The target was the DUF1508 domain-containing protein from Pseudarthrobacter enclensis.

Target sequence: MAGHFELVPEPNKEFRVELVDGRGNVIATSIPFEDSTAAVAAISAFRSMAAVAPIRDNTGAAPGPRTRKPRQ

Starting minibinder sequence: SIEITASRRFIMEDGEGTLIVDAVVERVDGEPPEVVLDIDGENFGMTVRFPLSDFDVSDSEALLKALEKLNNRAKEIEEEANQ

Backbone model:
Amino acid sequence: MAGHFELVPEPNKEFRVELVDGRGNVIATSIPFEDSTAAVAAISAFRSMAAVAPIRDNTGAAPGPRTRKPRQ
Amino acid sequence: SIEITASRRFIMEDGEGTLIVDAVVERVDGEPPEVVLDIDGENFGMTVRFPLSDFDVSDSEALLKALEKLNNRAKEIEEEANQ
């Protein structure tokens, strides 16, 4: 079976999206979304961008060993 | 404790939006090292982890290859949804 995105309910009535490969491994986990519609819209936007957008290495503009952002 | 042995920031953008990917190699004592991609956009966030061993290249090269692997997977899923 091909891979897919799954909606995973969280205890606080939020939803998280997981990317699952064709072997059943979870290879990506999203931030929580307030409802399933928001989660689907965000993943759809990611799929579209990832399919076509060029990748540019921008390390020199904001160097750092690790950057994490709070949930948006 | 976590040790970072490589770090890169990638930008993916088109006419509609921008994603920033902060990519690192994380090494934790007693565990296999991982490539970690923190992907962030306007209303989007995702963390992706791959075993470093999947890539068999230098740490720095593995960061780009991990992002390329994710993008190829996203393209495959999009093609499946359109069938």
């Amino acid at each position: 079976m091909a891979g897919h995105f799954e909606l995973v309910p969280e205890p606080n009535k939020e939803f998280r999206v997981e990317l699952v490969d064709g072997r059943g491994n979870v290879i990506a986990t999203s931030i929580p979304f307030e409802d399933s519609t928001a989660a689907v819209a965000a993943i759809s936007a990611f799929r579209s961008m990832a399919a076509v957008a060029p990748i540019r290495d921008n390390t020199g503009a904001a160097p750092g060993p690790r950057t994490r952002k709070p949930r948006q | 404790s976590i040790e970072i042995t490589a770090s890169r920031r990638f930008i993916m953008e088109d006419g509609e939006g921008t994603l920033i990917v902060d990519a690192v190699v994380e090494r934790v004592d007693g565990e296999p090292p991982e490539v970690v991609l923190d992907i962030d956009g306007e209303n989007f966030g995702m963390t992706v982890r791959f075993p470093l061993s999947d890539f068999d290249v230098s740490d720095s090269e593995a960061l780009l290859k991990a992002l390329e692997k994710l993008n190829n997977r996203a393209k495959e899923i999009e093609e499946e949804a359109n069938q």

Every structure and binding outcome described here was computed rather than measured.

When M12→F was introduced into the starting binder, the initial reference, predicted binding declined. The substitution put a rigid aromatic ring in place of a flexible side chain on the binder's first strand. Neither version could be placed reliably on the target, so no contact explained the decline, and M12 stayed.

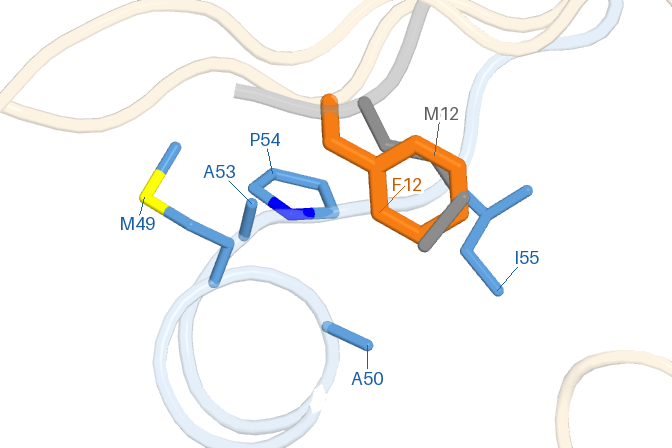
M12→F, with the old side chain in gray, the new one in orange, and target residues M49, A50, A53, P54 and I55 in blue. Each close-up shows one of several predicted models, with close polar atoms joined by dashes; some don't hold up in repeat predictions, and the text doesn't count them.

N71→I was flagged as probably indistinguishable from the reference in predicted binding. Trading a polar amide for a branched hydrocarbon on the binder's helix left the binding mode just as uncertain, and the substitution was not kept.

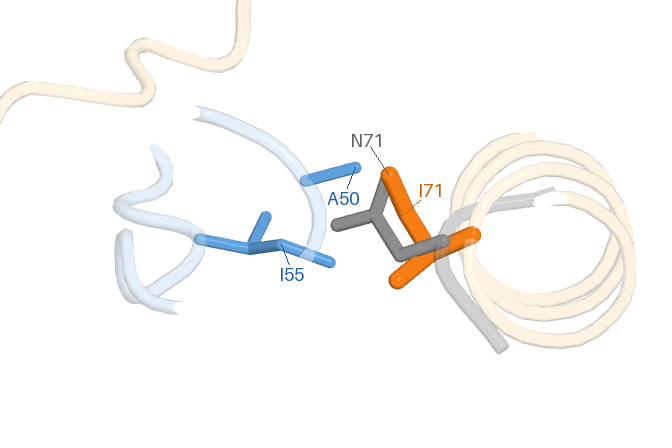
N71→I, shown with target A50 and I55.

In this model, R8→M/L64→A appeared to leave the binder worse at binding the target. The pair removed a positive charge from the first strand and hydrophobic bulk from the helix. With the complex still poorly defined, neither could be singled out, and both were dropped.

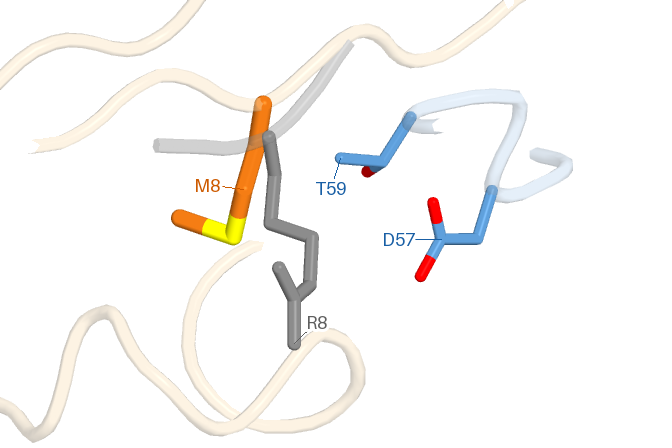
R8→M, shown with target D57 and T59.

When E26→L was introduced, predicted binding improved, and this design became the reference. The leucine, on the binder's second strand, made no consistent contact with the target, so direct packing did not explain the gain.

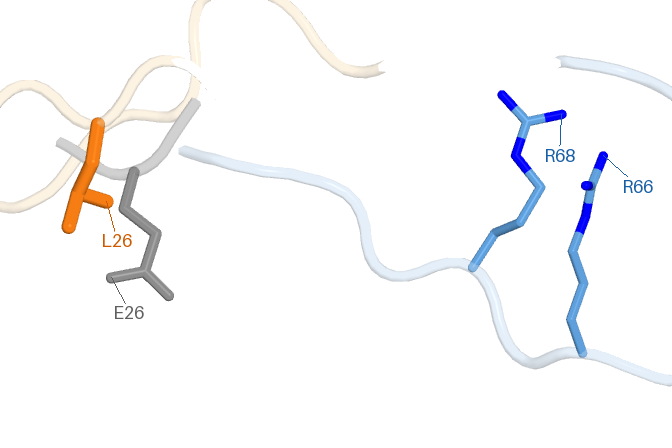
E26→L, shown with target R66 and R68.

The prediction flagged L26→E/A74→M as probably far tighter than the reference. On the binder's helix, A74 had only grazed target F46, R47 and A50. Methionine packed against these and also reached target F5, L19 and A51. Binder E78 gained a hydrogen bond to target S48, while binder L70 lost its packing on target F46, and binder I77 on target G3 and H4.

Because position 26 was back to glutamate, this new reference differed from the start only by A74→M, which isolated its benefit. The long, flexible, nonpolar side chain probably filled a hydrophobic patch that alanine was too short to occupy.

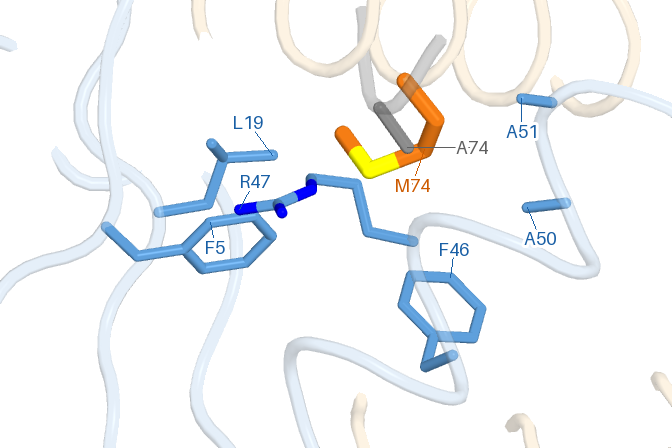
A74→M, shown with target F5, L19, F46, R47, A50 and A51.

In the model, M46→L/L70→F appeared to make binding much worse. On the binder's fourth strand, leucine kept methionine's contacts with target A28, S30 and F46 and added T29. On the helix, phenylalanine packed against target L19 and F46, which leucine had only brushed. However, binder L64, N71 and M74 lost their packing on target I55, A50 and R47, respectively. The local gains may have come at the cost of the helix's fit, and the pair was discarded.

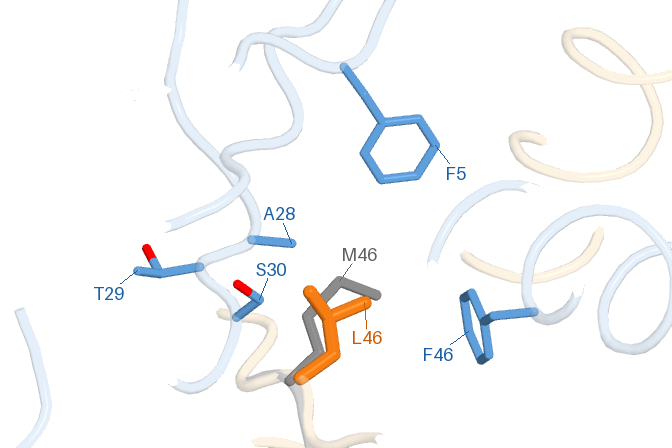
M46→L, shown with target F5, A28, T29, S30 and F46.

With R49→W introduced into the reference, predicted binding improved. The arginine, on the fourth strand, had contributed only a backbone hydrogen bond to target I27. Tryptophan preserved it and packed against target I27, A28, T29 and R71, although binder F50 lost its contact with target I27. The broad ring probably helped by covering the target strand beside the backbone pairing. W49 was carried forward.

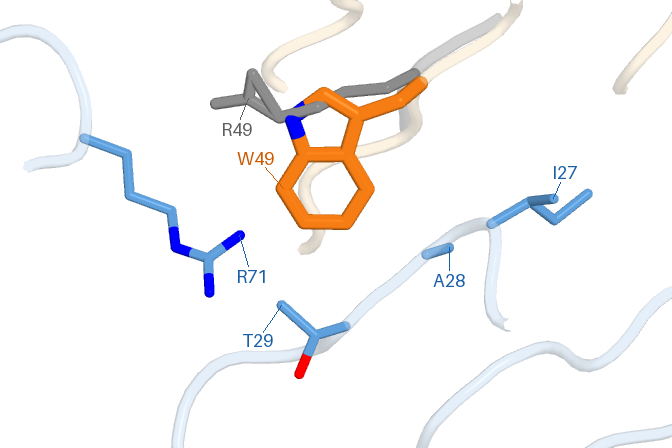
R49→W, shown with target I27, A28, T29 and R71.

I11→T was flagged by the prediction as probably far looser than the reference. Threonine kept the first strand's backbone hydrogen bond to target R56 but lost isoleucine's packing on target N58. Contacts also shifted farther away, with binder M74 leaving target L19 and binder M46 leaving target F46. Backbone pairing here seemed to need support from a nonpolar side chain, and I11 stayed.

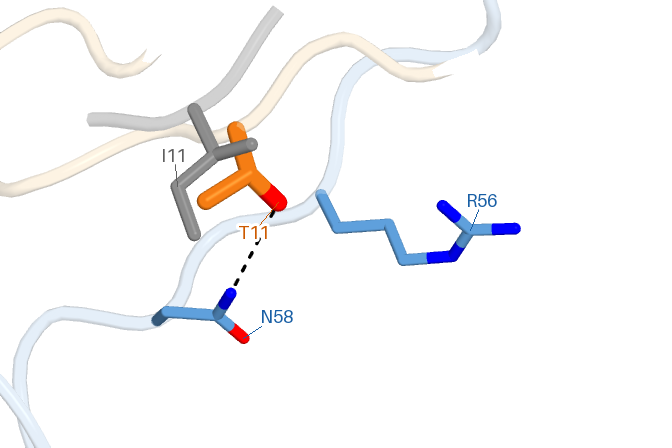
I11→T, shown with target R56 and N58.

Modelled on its own, M46→L appeared to leave the binder much worse at binding. Leucine again added target T29 to the contacts methionine had made. Along the helix, binder N71 moved from target A50 to R47, binder L67 lost target I55, and binder M74 lost target L19. In this background the branched side chain may have shifted how the helix sat, and the reference was unchanged.

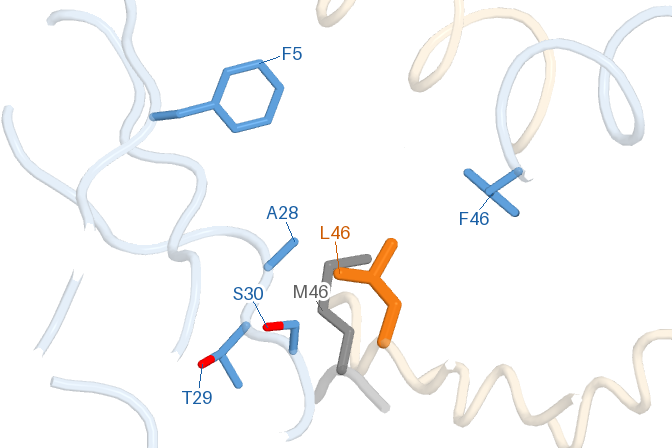
M46→L, shown with target F5, A28, T29, S30 and F46.

When V24→F/N71→Q was introduced, predicted binding held steady. On the second strand, valine had made no lasting contact, and phenylalanine only skimmed target R66. At binder position 71, asparagine's packing on target A50 gave way to glutamine's hydrogen bonds with the backbone of target A50 and A53, plus packing on A51. New hydrogen bonds need not bring a net gain, since polar groups must give up water to form them, and here binder L64 also lost target I55. Neither substitution was kept.

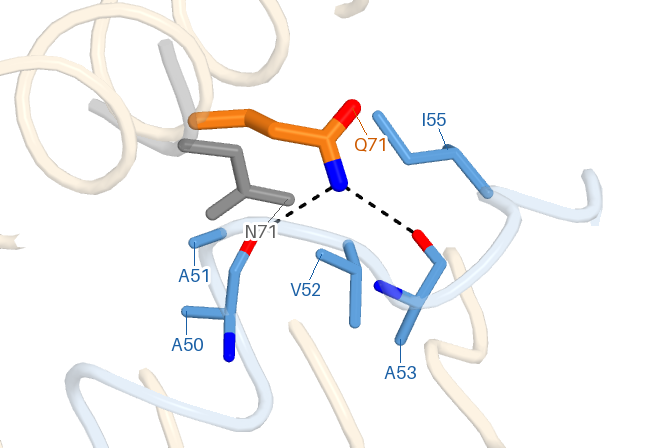
N71→Q, shown with target A50, A51, V52, A53 and I55.

D22→G/E80→D was flagged as probably much weaker in predicted binding. Binder D22, on the second strand, had formed a salt bridge with target R66, whereas E80, on the helix, had scarcely reached target A2. Afterward the binder had no reliable placement. Glycine both removed the charge and is a poor strand former, making it the likelier cause, but the substitutions were not separated. Both were dropped.

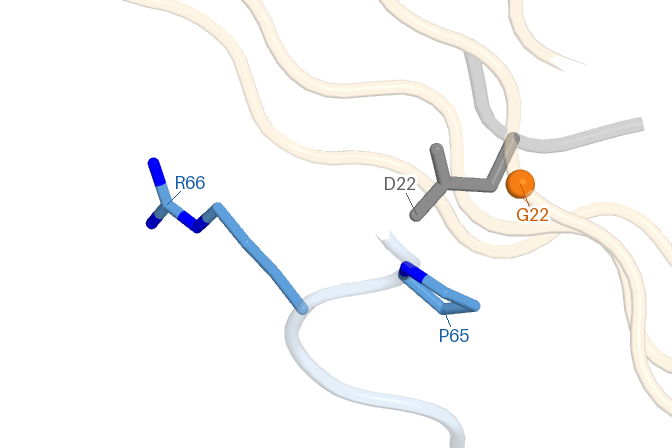
D22→G, shown with target P65 and R66.

In this model, G45→Y/M74→R appeared to weaken binding greatly, and the complex again became uncertain. Binder G45, on the fourth strand, had paired with the backbone of target I31, where a tyrosine may have been too bulky. Arginine put a charge where binder M74 had lain against target F5, L19 and F46. Either could have done the damage, and the reference stood.

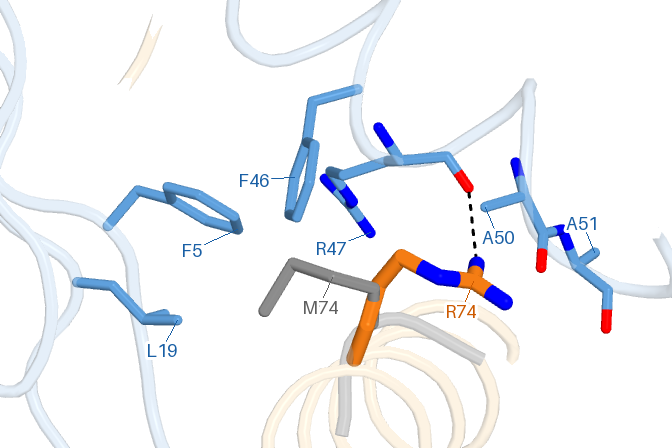
M74→R, shown with target F5, L19, F46, R47, A50 and A51.

When L70→F was introduced alone, predicted binding declined sharply. The ring turned leucine's light touch on target L19 and F46 into real packing, but binder N71 lost target A50 and binder M74 lost target R47. The same losses had accompanied F70 earlier, suggesting that its bulk pushed the neighboring part of the helix out of position. L70 was retained.

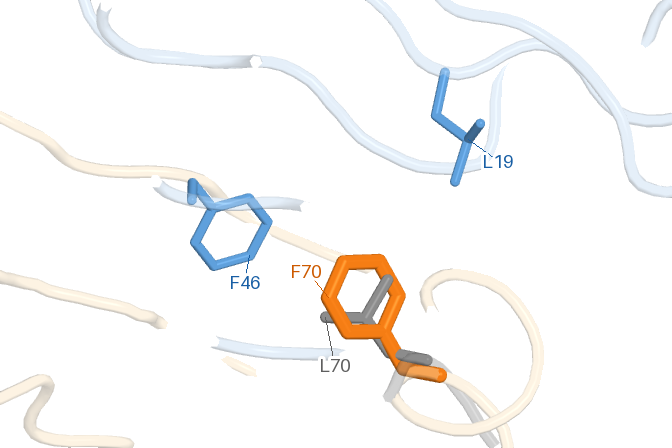
L70→F, shown with target L19 and F46.

The prediction flagged S7→E/M46→L as probably tighter than the reference, and both substitutions were carried forward. On the first strand, serine had made no stable contact, and glutamate only grazed target T59. Binder L46 added target T29 as before, while binder W49 gained packing on target V26 and a hydrogen bond to its backbone.

M46→L alone had fared badly against this same reference, so S7→E made the difference, although its slight contact did not explain how. Extra negative charge may have suited the target's arginine-rich tail. A substitution's effect evidently could depend on what accompanied it.

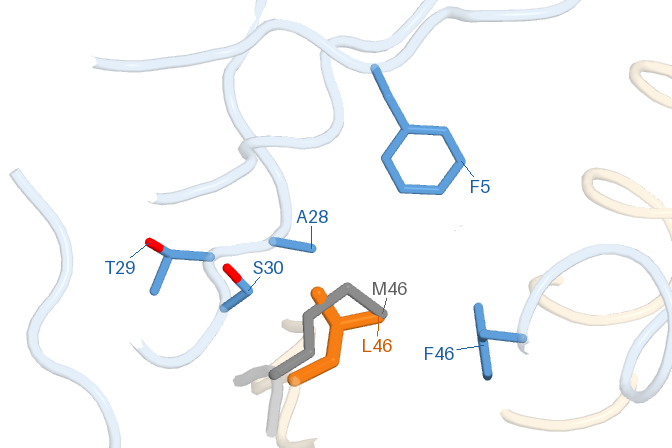
M46→L, shown with target F5, A28, T29, S30 and F46.

As modelled, I11→E/D40→W appeared to leave the binder far worse at binding. Glutamate kept the backbone bond to target R56 but lost isoleucine's packing on target R56 and N58, and nearby binder R9 lost its hydrogen bonds to target T59. On the third strand, tryptophan exchanged aspartate's faint contacts with target R66 and K69 for packing on G64. New salt bridges from binder E26 and D38 to target R66 did not compensate. The result echoed I11→T, though D40→W may have contributed, and neither was kept.

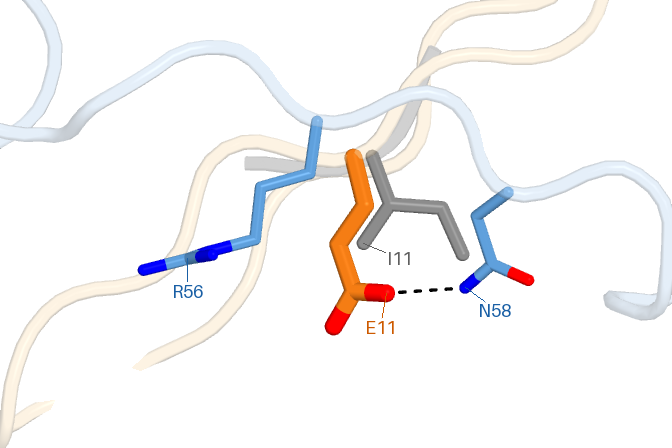
I11→E, shown with target R56 and N58.

When E26→L/F50→W was introduced, predicted binding fell steeply. Binder E26 by now formed a salt bridge with target R68, which leucine traded for packing on target P70. On the fourth strand, F50 had been resting against target I27 again, but tryptophan found no lasting contact, and neighboring W49 lost its hold on target V26. E26→L had helped the starting binder, so either its value had changed with the background or F50→W outweighed it. The pair was rejected.

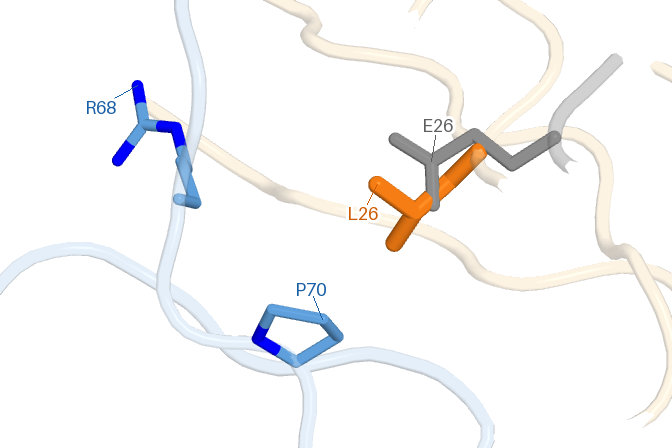
E26→L, shown with target R68 and P70.

W49→R was flagged as probably far looser in predicted binding. Arginine retained the backbone bond to target I27 but gave up the packing on target V26, I27, A28, T29 and R71, along with the hydrogen bond to V26. This reversal supported the idea that the ring itself mattered, and W49 stayed.

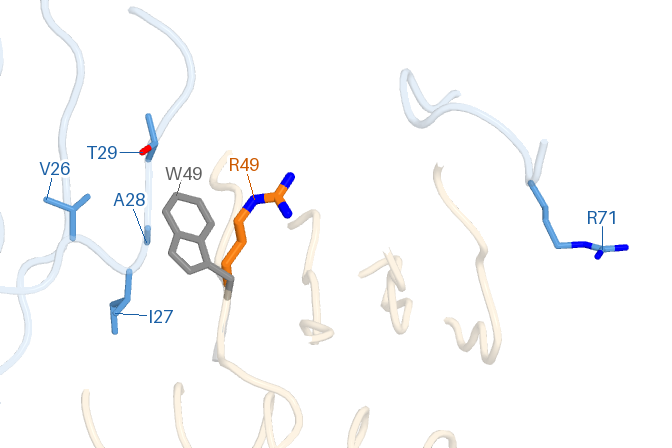
W49→R, shown with target V26, I27, A28, T29 and R71.

The best design overall carried S7→E/M46→L/R49→W/A74→M. It had a confidently modelled interface and was predicted to bind far better than the start.

Its sequence: SIEITAERRFIMEDGEGTLIVDAVVERVDGEPPEVVLDIDGENFGLTVWFPLSDFDVSDSEALLKALEKLNNRMKEIEEEANQ

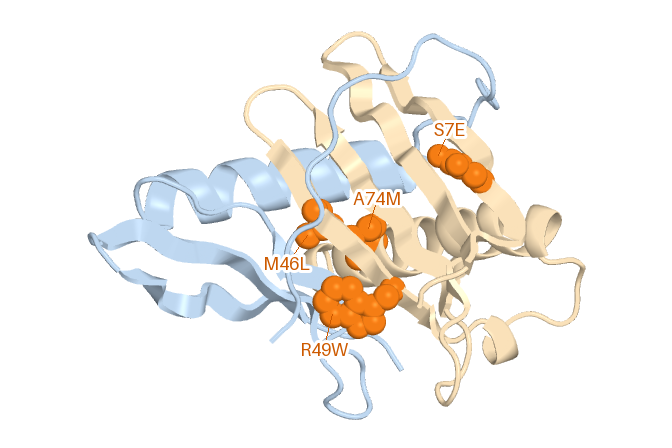
The whole final complex, with the target in pale blue, the binder in pale orange and the side chains that differ from the start as orange spheres.

The predictions favored a binder that paired backbones with the target along its first and fourth strands: binder R9 and I11 with target R56, N58 and T59, and binder G45, T47 and W49 with target I31, T29 and I27. The clearest side-chain preferences were a long, flexible, nonpolar methionine at binder position 74 for the patch around target F5, L19 and F46, a broad aromatic ring at 49, and a hydrophobic isoleucine at 11. Leucine at 46 was favored only alongside glutamate at 7. Around this core, binder E13, E34 and E78 formed salt bridges with target R56, R71 and R47, respectively, and binder E26 and D38 with target R68, suggesting that acidic side chains suited the rim.

The predictions disfavored a polar residue at binder position 11, arginine at 49 and a bulky ring at 70. Glycine at 22, tyrosine at 45, tryptophan at 50 and arginine at 74 also looked best avoided, though each was seen only in a pair. Added contacts were generally not favored when they came at the expense of the strand pairing or the helix's existing fit.